The starting design is a 92-residue minibinder that lays two helices against its target, a helix-turn-helix DNA binding domain protein. All structures and outcomes described here are computed, and none is measured in a laboratory.

Target sequence: MDEYRLTVEGAVLDSDKAAIASLNKGFGLLLSILTEQIEDPDHYTQQALIVSAQLHDAVAMYLERHGEW

Starting design: MSEEEKEKIKLRRALKTLMEFIIAIQRPIKILKREEKTTDDEEDRKDIKELRKQLEKGAEVLIKLYFHLAKNEPESQKEFMRKYKELMEELQ

Predicted starting complex, target first:
Amino acid sequence: MDEYRLTVEGAVLDSDKAAIASLNKGFGLLLSILTEQIEDPDHYTQQALIVSAQLHDAVAMYLERHGEW
Amino acid sequence: MSEEEKEKIKLRRALKTLMEFIIAIQRPIKILKREEKTTDDEEDRKDIKELRKQLEKGAEVLIKLYFHLAKNEPESQKEFMRKYKELMEELQ
């Protein structure tokens, strides 16, 4: 569909670690798209953006500790 | 094309990307659940459990955002419900 896709079918994922690692990139792209398409986010949207950033950090920290980045 | 139509196209693209990402989180959650049970290092197990919990909670929040943004987009809601159900059946 577009360049922000993450597949759930597994055919393009080489390993379980690759699936987890791709979330880090996916959160960044998601935040970019939502920021561009929502000019004046309401409270609900702001909370979801904060959570997305927290998940990005959590995945990055996990990958760094376990040698995946 | 009217300005209103342009804004709906942008919204539908964002919804599709958000949906695909919410779906993409589910397999890592399943992977982490499996690793949580099979890892023999207690520190690793603790890290795995923490990430799994954060991903589960985060996915729940993103689903709420999806339906908030899609409140006037019934076709997007239908697509989400169908794909999410299919995924959950696959991951059982």

The binder's first helix runs along the target from Gln37 to Asp16, covering a hydrophobic stretch that includes Leu30, Phe27, Leu23 and Ile20. Its second helix runs back from target His66 and Tyr62 to Ala48 and Tyr44. Salt bridges join binder Arg34 to target Asp16 and binder Asp47 to target Arg65. Each trial makes mutations in the baseline, the best binder so far, and is judged against it.

## Trial 1: Leu18Val

Leu18Val shortens a first-helix side chain that rests on target Leu30. The modelled interface holds level, and the baseline stays. Valine only grazes target Leu30 and Leu34, but binder Thr17 now reaches target Leu30, which may offset the loss.

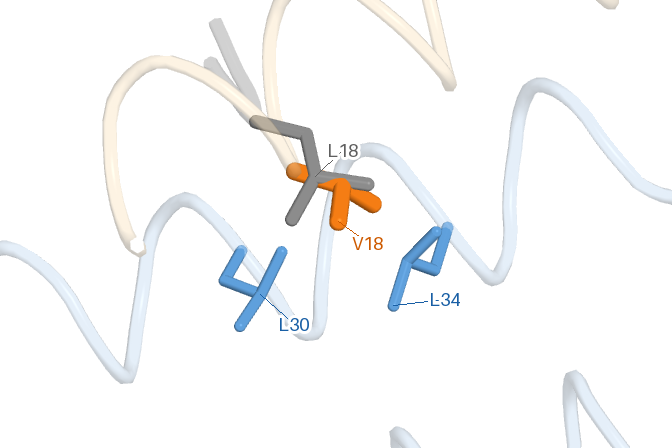
Leu18Val beside target Leu30 and Leu34, with the old side chain gray, the new one orange and target residues blue. Each close-up shows one of several predicted models, with close polar atoms joined by dashes; the discussion ignores those that don't recur across predictions.

## Trial 2: Ile23Leu + Ile48Trp

Ile23Leu alters a first-helix residue with no lasting target contact, and Ile48Trp enlarges a second-helix residue lying against target Tyr62. The modelled interface deteriorates, and the pair is dropped. This variant cannot be placed reliably on the target. Tryptophan's bulk is a possible cause, but the two mutations are not separated.

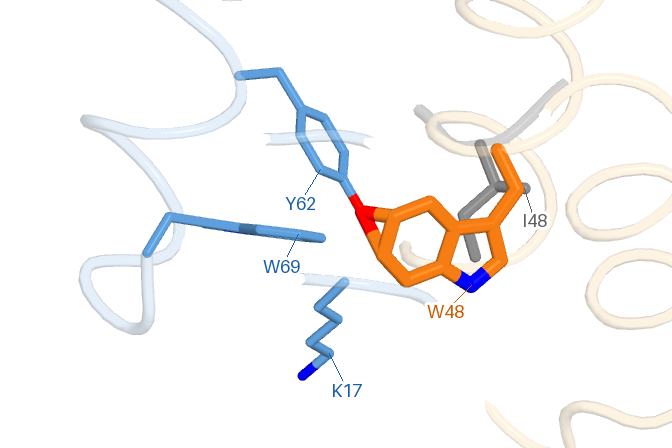
Ile48Trp with target Lys17, Tyr62 and Trp69.

## Trial 3: Glu20Thr + Leu55Phe

Glu20Thr removes a first-helix charge that has no regular target partner, while Leu55Phe changes a second-helix residue touching target Leu23. Together they make the modelled interface deteriorate, and neither is kept. The binding geometry is uncertain, so crowding by the rigid ring is only one possibility; threonine also suits a helix less well than glutamate.

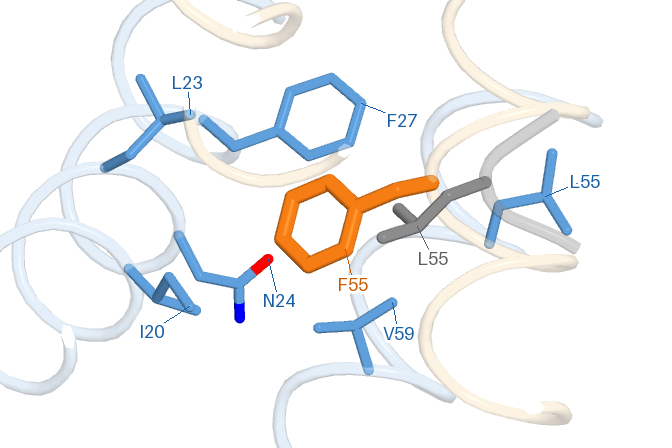
Binder Leu55Phe among target Leu23, Phe27, Leu55 and Val59.

## Trial 4: His68Val

His68Val replaces a second-helix histidine that hydrogen-bonds to target Asp42 and leans on target Tyr44. The modelled interface deteriorates, so histidine stays. No dependable arrangement emerges, but valine's side chain cannot form a hydrogen bond, which plausibly contributes.

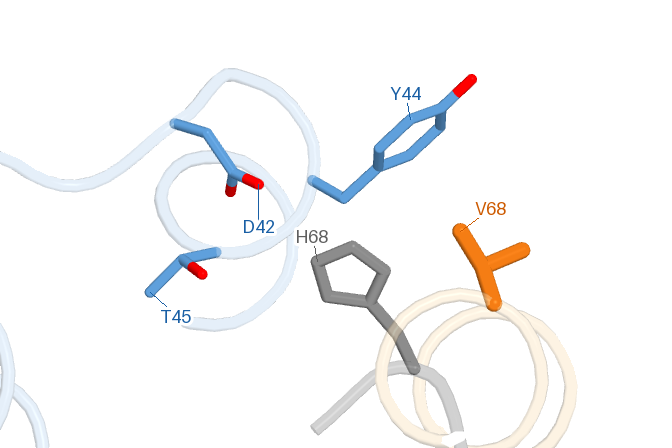
His68Val near target Asp42, Tyr44 and Thr45.

## Trial 5: Lys64Asp

Lys64Asp reverses the charge of a second-helix residue lying along target Tyr44. The modelled interface is essentially unchanged, and the baseline stands. Aspartate makes no persistent target contact, suggesting that the lysine's contact adds little.

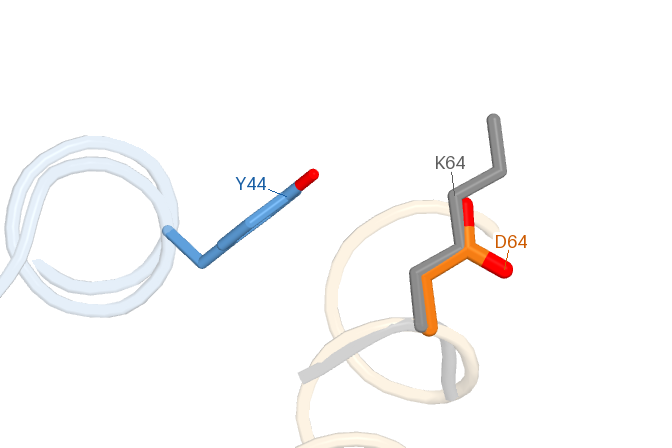
Lys64Asp beside target Tyr44.

## Trial 6: Asp44Ala + Leu62Pro

In the second helix, Asp44Ala trims a residue touching target His66, and Leu62Pro replaces one that skims target Leu30, Ala48 and Ser52. With this pair the modelled interface deteriorates, and both are set aside. The new contacts are uncertain. Proline lacks a backbone amide hydrogen and may disrupt the helix, though the alanine could also contribute.

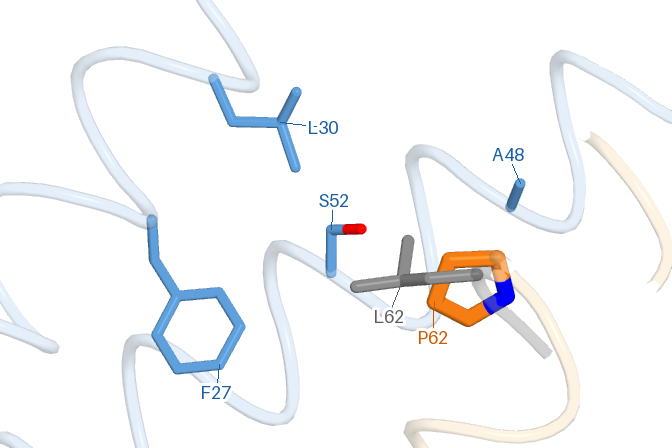
Leu62Pro with target Phe27, Leu30, Ala48 and Ser52.

## Trial 7: His68Tyr + Leu69Asn

His68Tyr + Leu69Asn changes second-helix neighbours: the histidine bonded to target Asp42 and a leucine against target Ile38. The modelled interface deteriorates sharply, and the baseline is retained. The variant has no trustworthy placement. Replacing a hydrogen-bonding partner while making a hydrophobic contact polar may loosen this end of the helix.

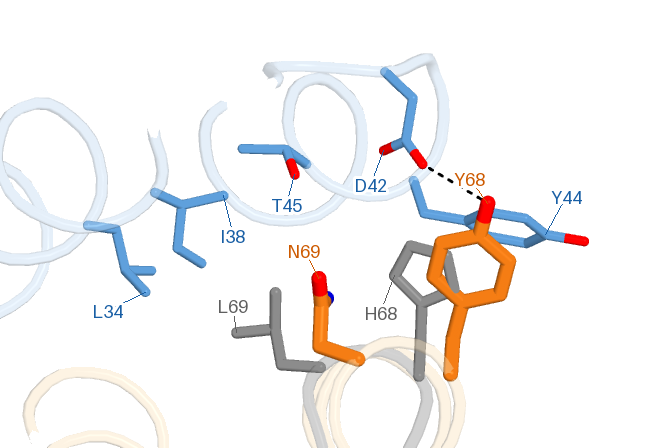
His68Tyr + Leu69Asn near target Ile38, Asp42 and Tyr44.

## Trial 8: Lys64Trp + Leu69Val

Lys64Trp enlarges the residue beside target Tyr44, and Leu69Val shortens the one on target Ile38. The modelled interface deteriorates, and neither carries forward. With the complex poorly defined, the cause is unclear: tryptophan may be too large, or valine too short.

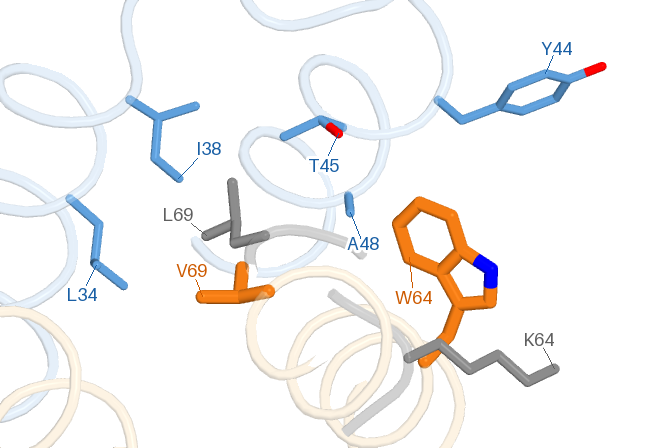
Lys64Trp + Leu69Val with target Leu34, Ile38 and Tyr44.

## Trial 9: Gly58Val

Gly58Val adds a side chain where the second helix just brushes target Val51 and Leu55. The modelled interface deteriorates, so glycine remains. Valine's contacts cannot be assigned with confidence, but the helices probably pass too close here for a branched side chain.

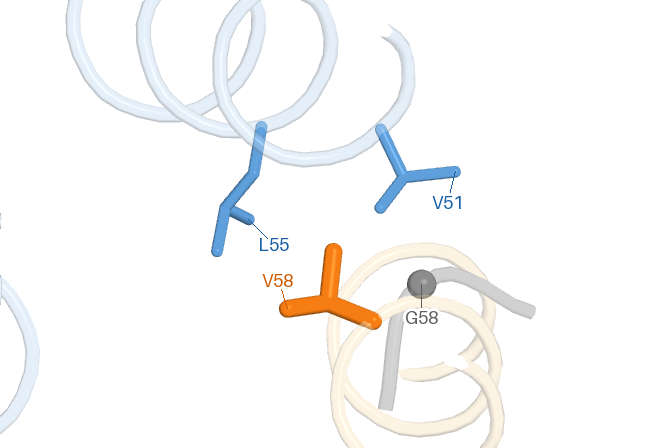
Gly58Val facing target Val51 and Leu55.

## Trial 10: Leu51Val

Leu51Val shortens a second-helix residue seated on target Ala58, Val59 and Tyr62. The modelled interface neither improves nor deteriorates, and leucine is kept. Valine loses target Val59, while binder Leu32 and Glu35 gain contacts with target Tyr62, the latter a hydrogen bond. Gains and losses may roughly cancel.

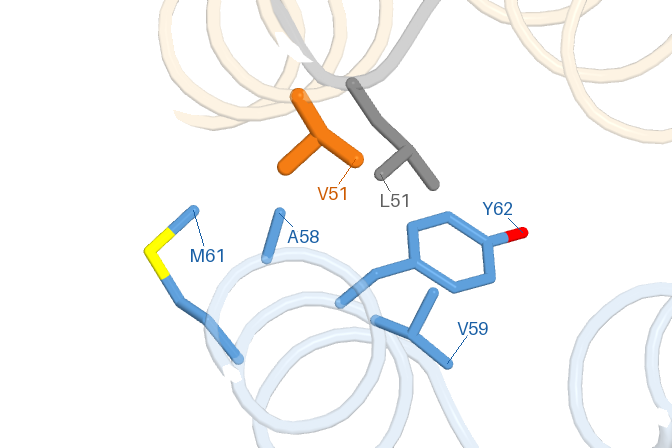
Leu51Val against target Ala58, Val59, Met61 and Tyr62.

## Trial 11: Pro28Val

Pro28Val replaces a proline within the first helix that contacts target Ile20 and Leu23. The modelled interface improves, and this variant becomes the baseline. Valine keeps both contacts and adds target Ala19. Binder Leu55 also meets target Leu55, although binder Leu32 leaves target Ile20. Restoring a backbone hydrogen bond probably steadies the helix while keeping a nonpolar side chain on a nonpolar patch.

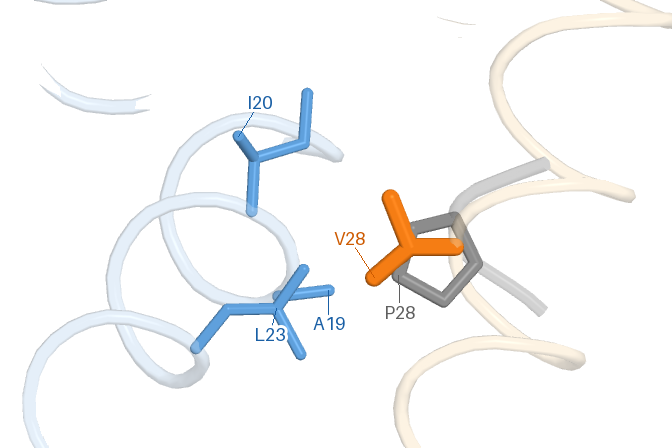
Pro28Val with target Ala19, Ile20 and Leu23.

## Trial 12: Ile31Arg

Ile31Arg puts a positive charge at a first-helix position touching target Asp16. The modelled interface deteriorates, and isoleucine stays. Arginine nevertheless forms a salt bridge with target Asp16 and hydrogen bonds to the backbone of target Leu13 and Ser15. These gains do not explain the result, but losses elsewhere might: binder Leu55 parts from target Leu55, and binder Leu65 from target Leu34.

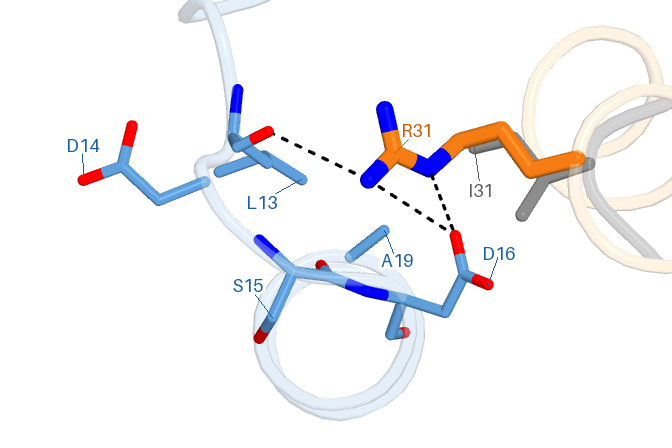
Ile31Arg near target Leu13, Ser15, Asp16 and Ala19.

## Trial 13: Arg34Lys + Asp40Lys

Arg34Lys changes the first-helix residue salt-bridged to target Asp16, and Asp40Lys reverses a loop charge with no stable target contact. The modelled interface is about as good as before, and the pair is not adopted. Neither lysine engages the target consistently, so the salt bridge appears dispensable in this pairing.

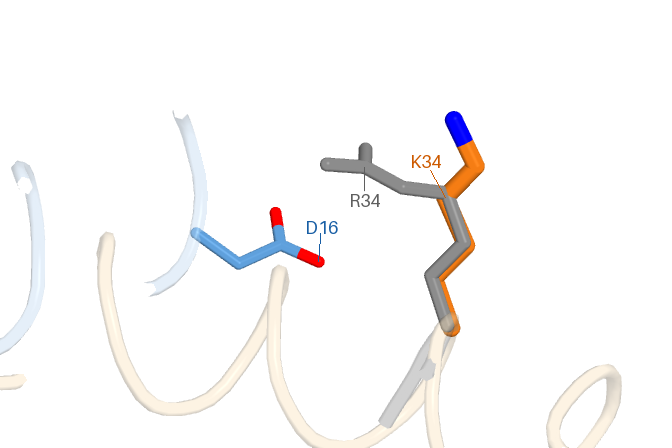
Arg34Lys beside target Asp16.

## Trial 14: Gln54Met

Gln54Met replaces a second-helix residue in light contact with target Gln54, Leu55 and Ala58. The modelled interface holds steady, leaving the baseline in place. Methionine settles more closely on target Gln54 and Ala58, but a backbone hydrogen bond between binder Leu65 and target Tyr44 disappears, perhaps cancelling any benefit.

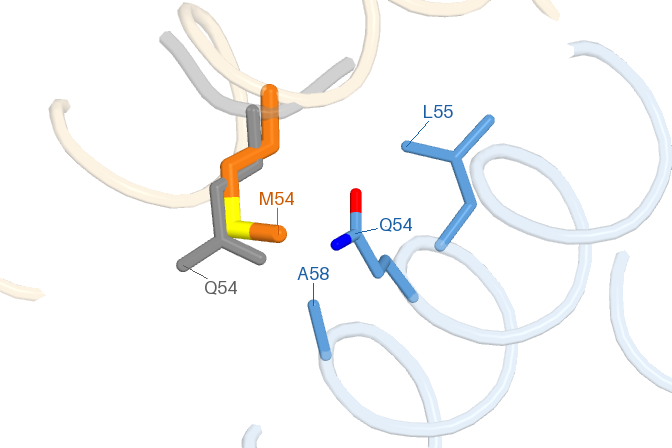
Binder Gln54Met opposite target Gln54, Leu55 and Ala58.

## Trial 15: Lys10Asp + Ala14Gly

Lys10Asp + Ala14Gly alters first-helix residues that, in this baseline, only graze target Gln37 and Ile33, respectively. The modelled interface deteriorates severely, and both are discarded. Neither new residue holds a target contact, and binder Val28 loses target Ile20. Such light original contacts hardly account for so large an effect; glycine may destabilize the helix, and aspartate may be unwelcome near an acidic target.

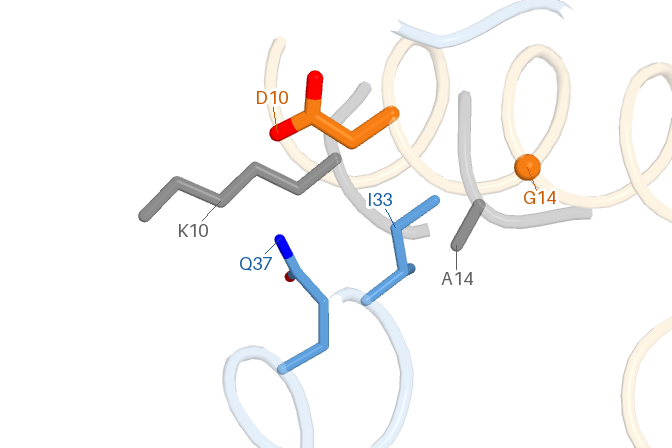
Lys10Asp + Ala14Gly with target Ile33 and Gln37.

## Trial 16: Ile31Ala + Ile48Trp

Ile31Ala shrinks the residue on target Asp16, and Ile48Trp enlarges the one on target Tyr62. The modelled interface deteriorates greatly, so both isoleucines remain. Alanine still touches target Asp16, but tryptophan trades target Tyr62 for His66 and Trp69, and binder Leu51, Leu62 and Lys64 lose contacts. The ring may displace the second helix, consistent with trial 2, although it is not tested alone.

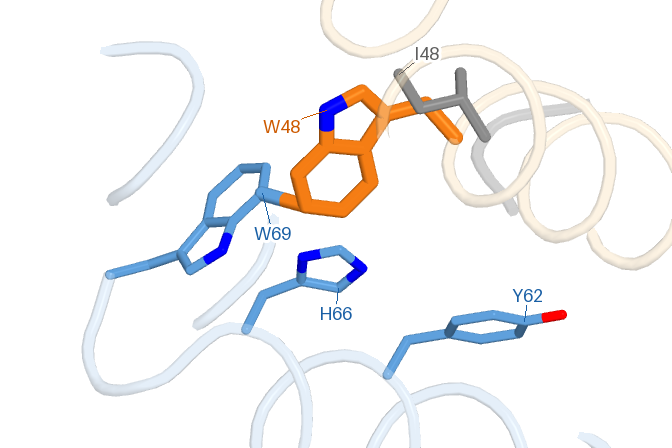
Ile48Trp among target Tyr62, His66 and Trp69.

## Trial 17: Phe21Val + Leu65Phe

Phe21Val shrinks a first-helix residue covering target Leu23, Gly26, Phe27 and Leu30. Leu65Phe enlarges a second-helix residue that contacts target Leu34, Thr45 and Ala48 and shares a backbone hydrogen bond with target Tyr44. The modelled interface improves greatly, and both mutations join Pro28Val in the baseline.

Val21 keeps its predecessor's partners except target Leu23, while Phe65 lies against target Leu34, Tyr44, Thr45 and Ala48. Binder Ile25 and Leu55 now reach target Phe27, though some contacts lapse, including binder Val28 with target Ala19. The smaller valine may let its neighbours close in, and the new ring may fill its hydrophobic site better, but neither mutation can be credited alone.

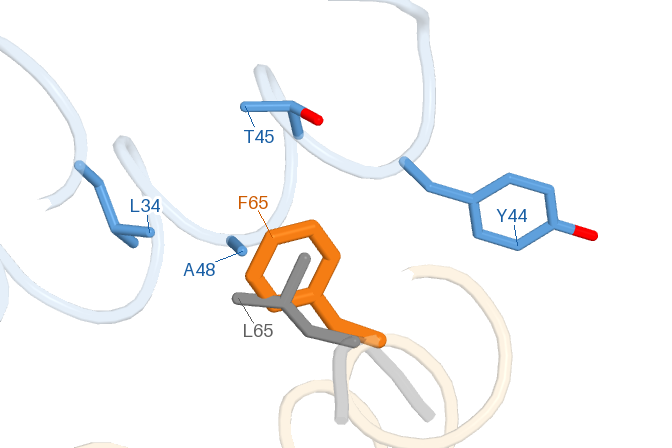
Leu65Phe with target Leu34, Tyr44, Thr45 and Ala48.

## Trial 18: Arg27Ile

Arg27Ile replaces a first-helix arginine that has no sustained target contact. The modelled interface shows no appreciable change, and arginine is retained. Isoleucine reaches target Leu6, a contact perhaps too peripheral to matter.

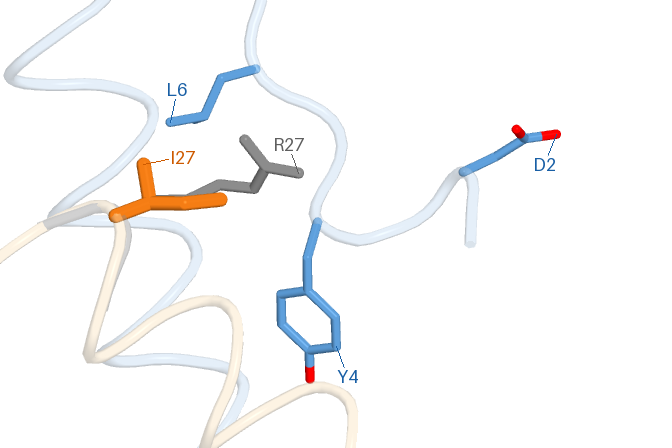
Arg27Ile near target Asp2, Tyr4 and Leu6.

## Trial 19: Gln54Lys

Gln54Lys adds a charge where the binder's second helix skims target Leu55 and Ala58. The modelled interface stays level, and the baseline stands. Lysine touches the same residues just as lightly, which, together with the methionine result, suggests a tolerant position.

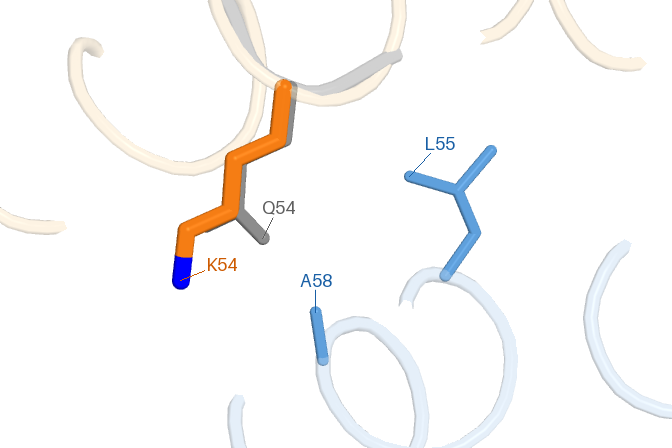
Binder Gln54Lys beside target Leu55 and Ala58.

## The best design and what the predictions favor

The best design comes from trial 17 and carries Phe21Val + Pro28Val + Leu65Phe. Its modelled interface is greatly improved over the start and is predicted with confidence.

Final design: MSEEEKEKIKLRRALKTLMEVIIAIQRVIKILKREEKTTDDEEDRKDIKELRKQLEKGAEVLIKFYFHLAKNEPESQKEFMRKYKELMEELQ

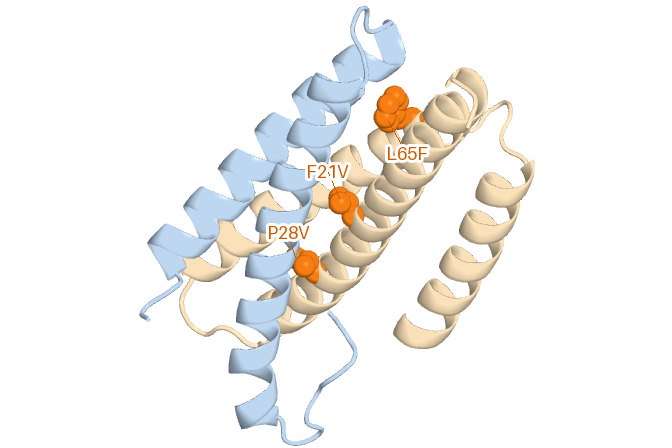
The final complex, with the target pale blue, the binder pale orange and side chains differing from the start as orange spheres.

The predictions favor two intact helices presenting well-fitted nonpolar side chains. On the first, binder Val21, Ile25 and Val28 cover target Ile20, Leu23, Phe27 and Leu30. On the second, binder Ile48 and Leu51 meet target Tyr62, binder Leu55 joins the central patch, and aromatic Phe65, favored together with Val21, sits by target Leu34 and Tyr44. Binder position 58 prefers glycine to valine, position 31 prefers isoleucine to arginine, and position 68 does best with a histidine that can hydrogen-bond to target Asp42. Binder positions 27 and 54 tolerate the substitutions tried.

The predictions argue against proline within the helices. With less certainty, because these mutations come in pairs, they also disfavor tryptophan at binder position 48, phenylalanine at 55, smaller or polar replacements for Leu69, and Lys10Asp + Ala14Gly. Added contacts at the rim bring no predicted gain here, so helix integrity and hydrophobic fit appear to matter most.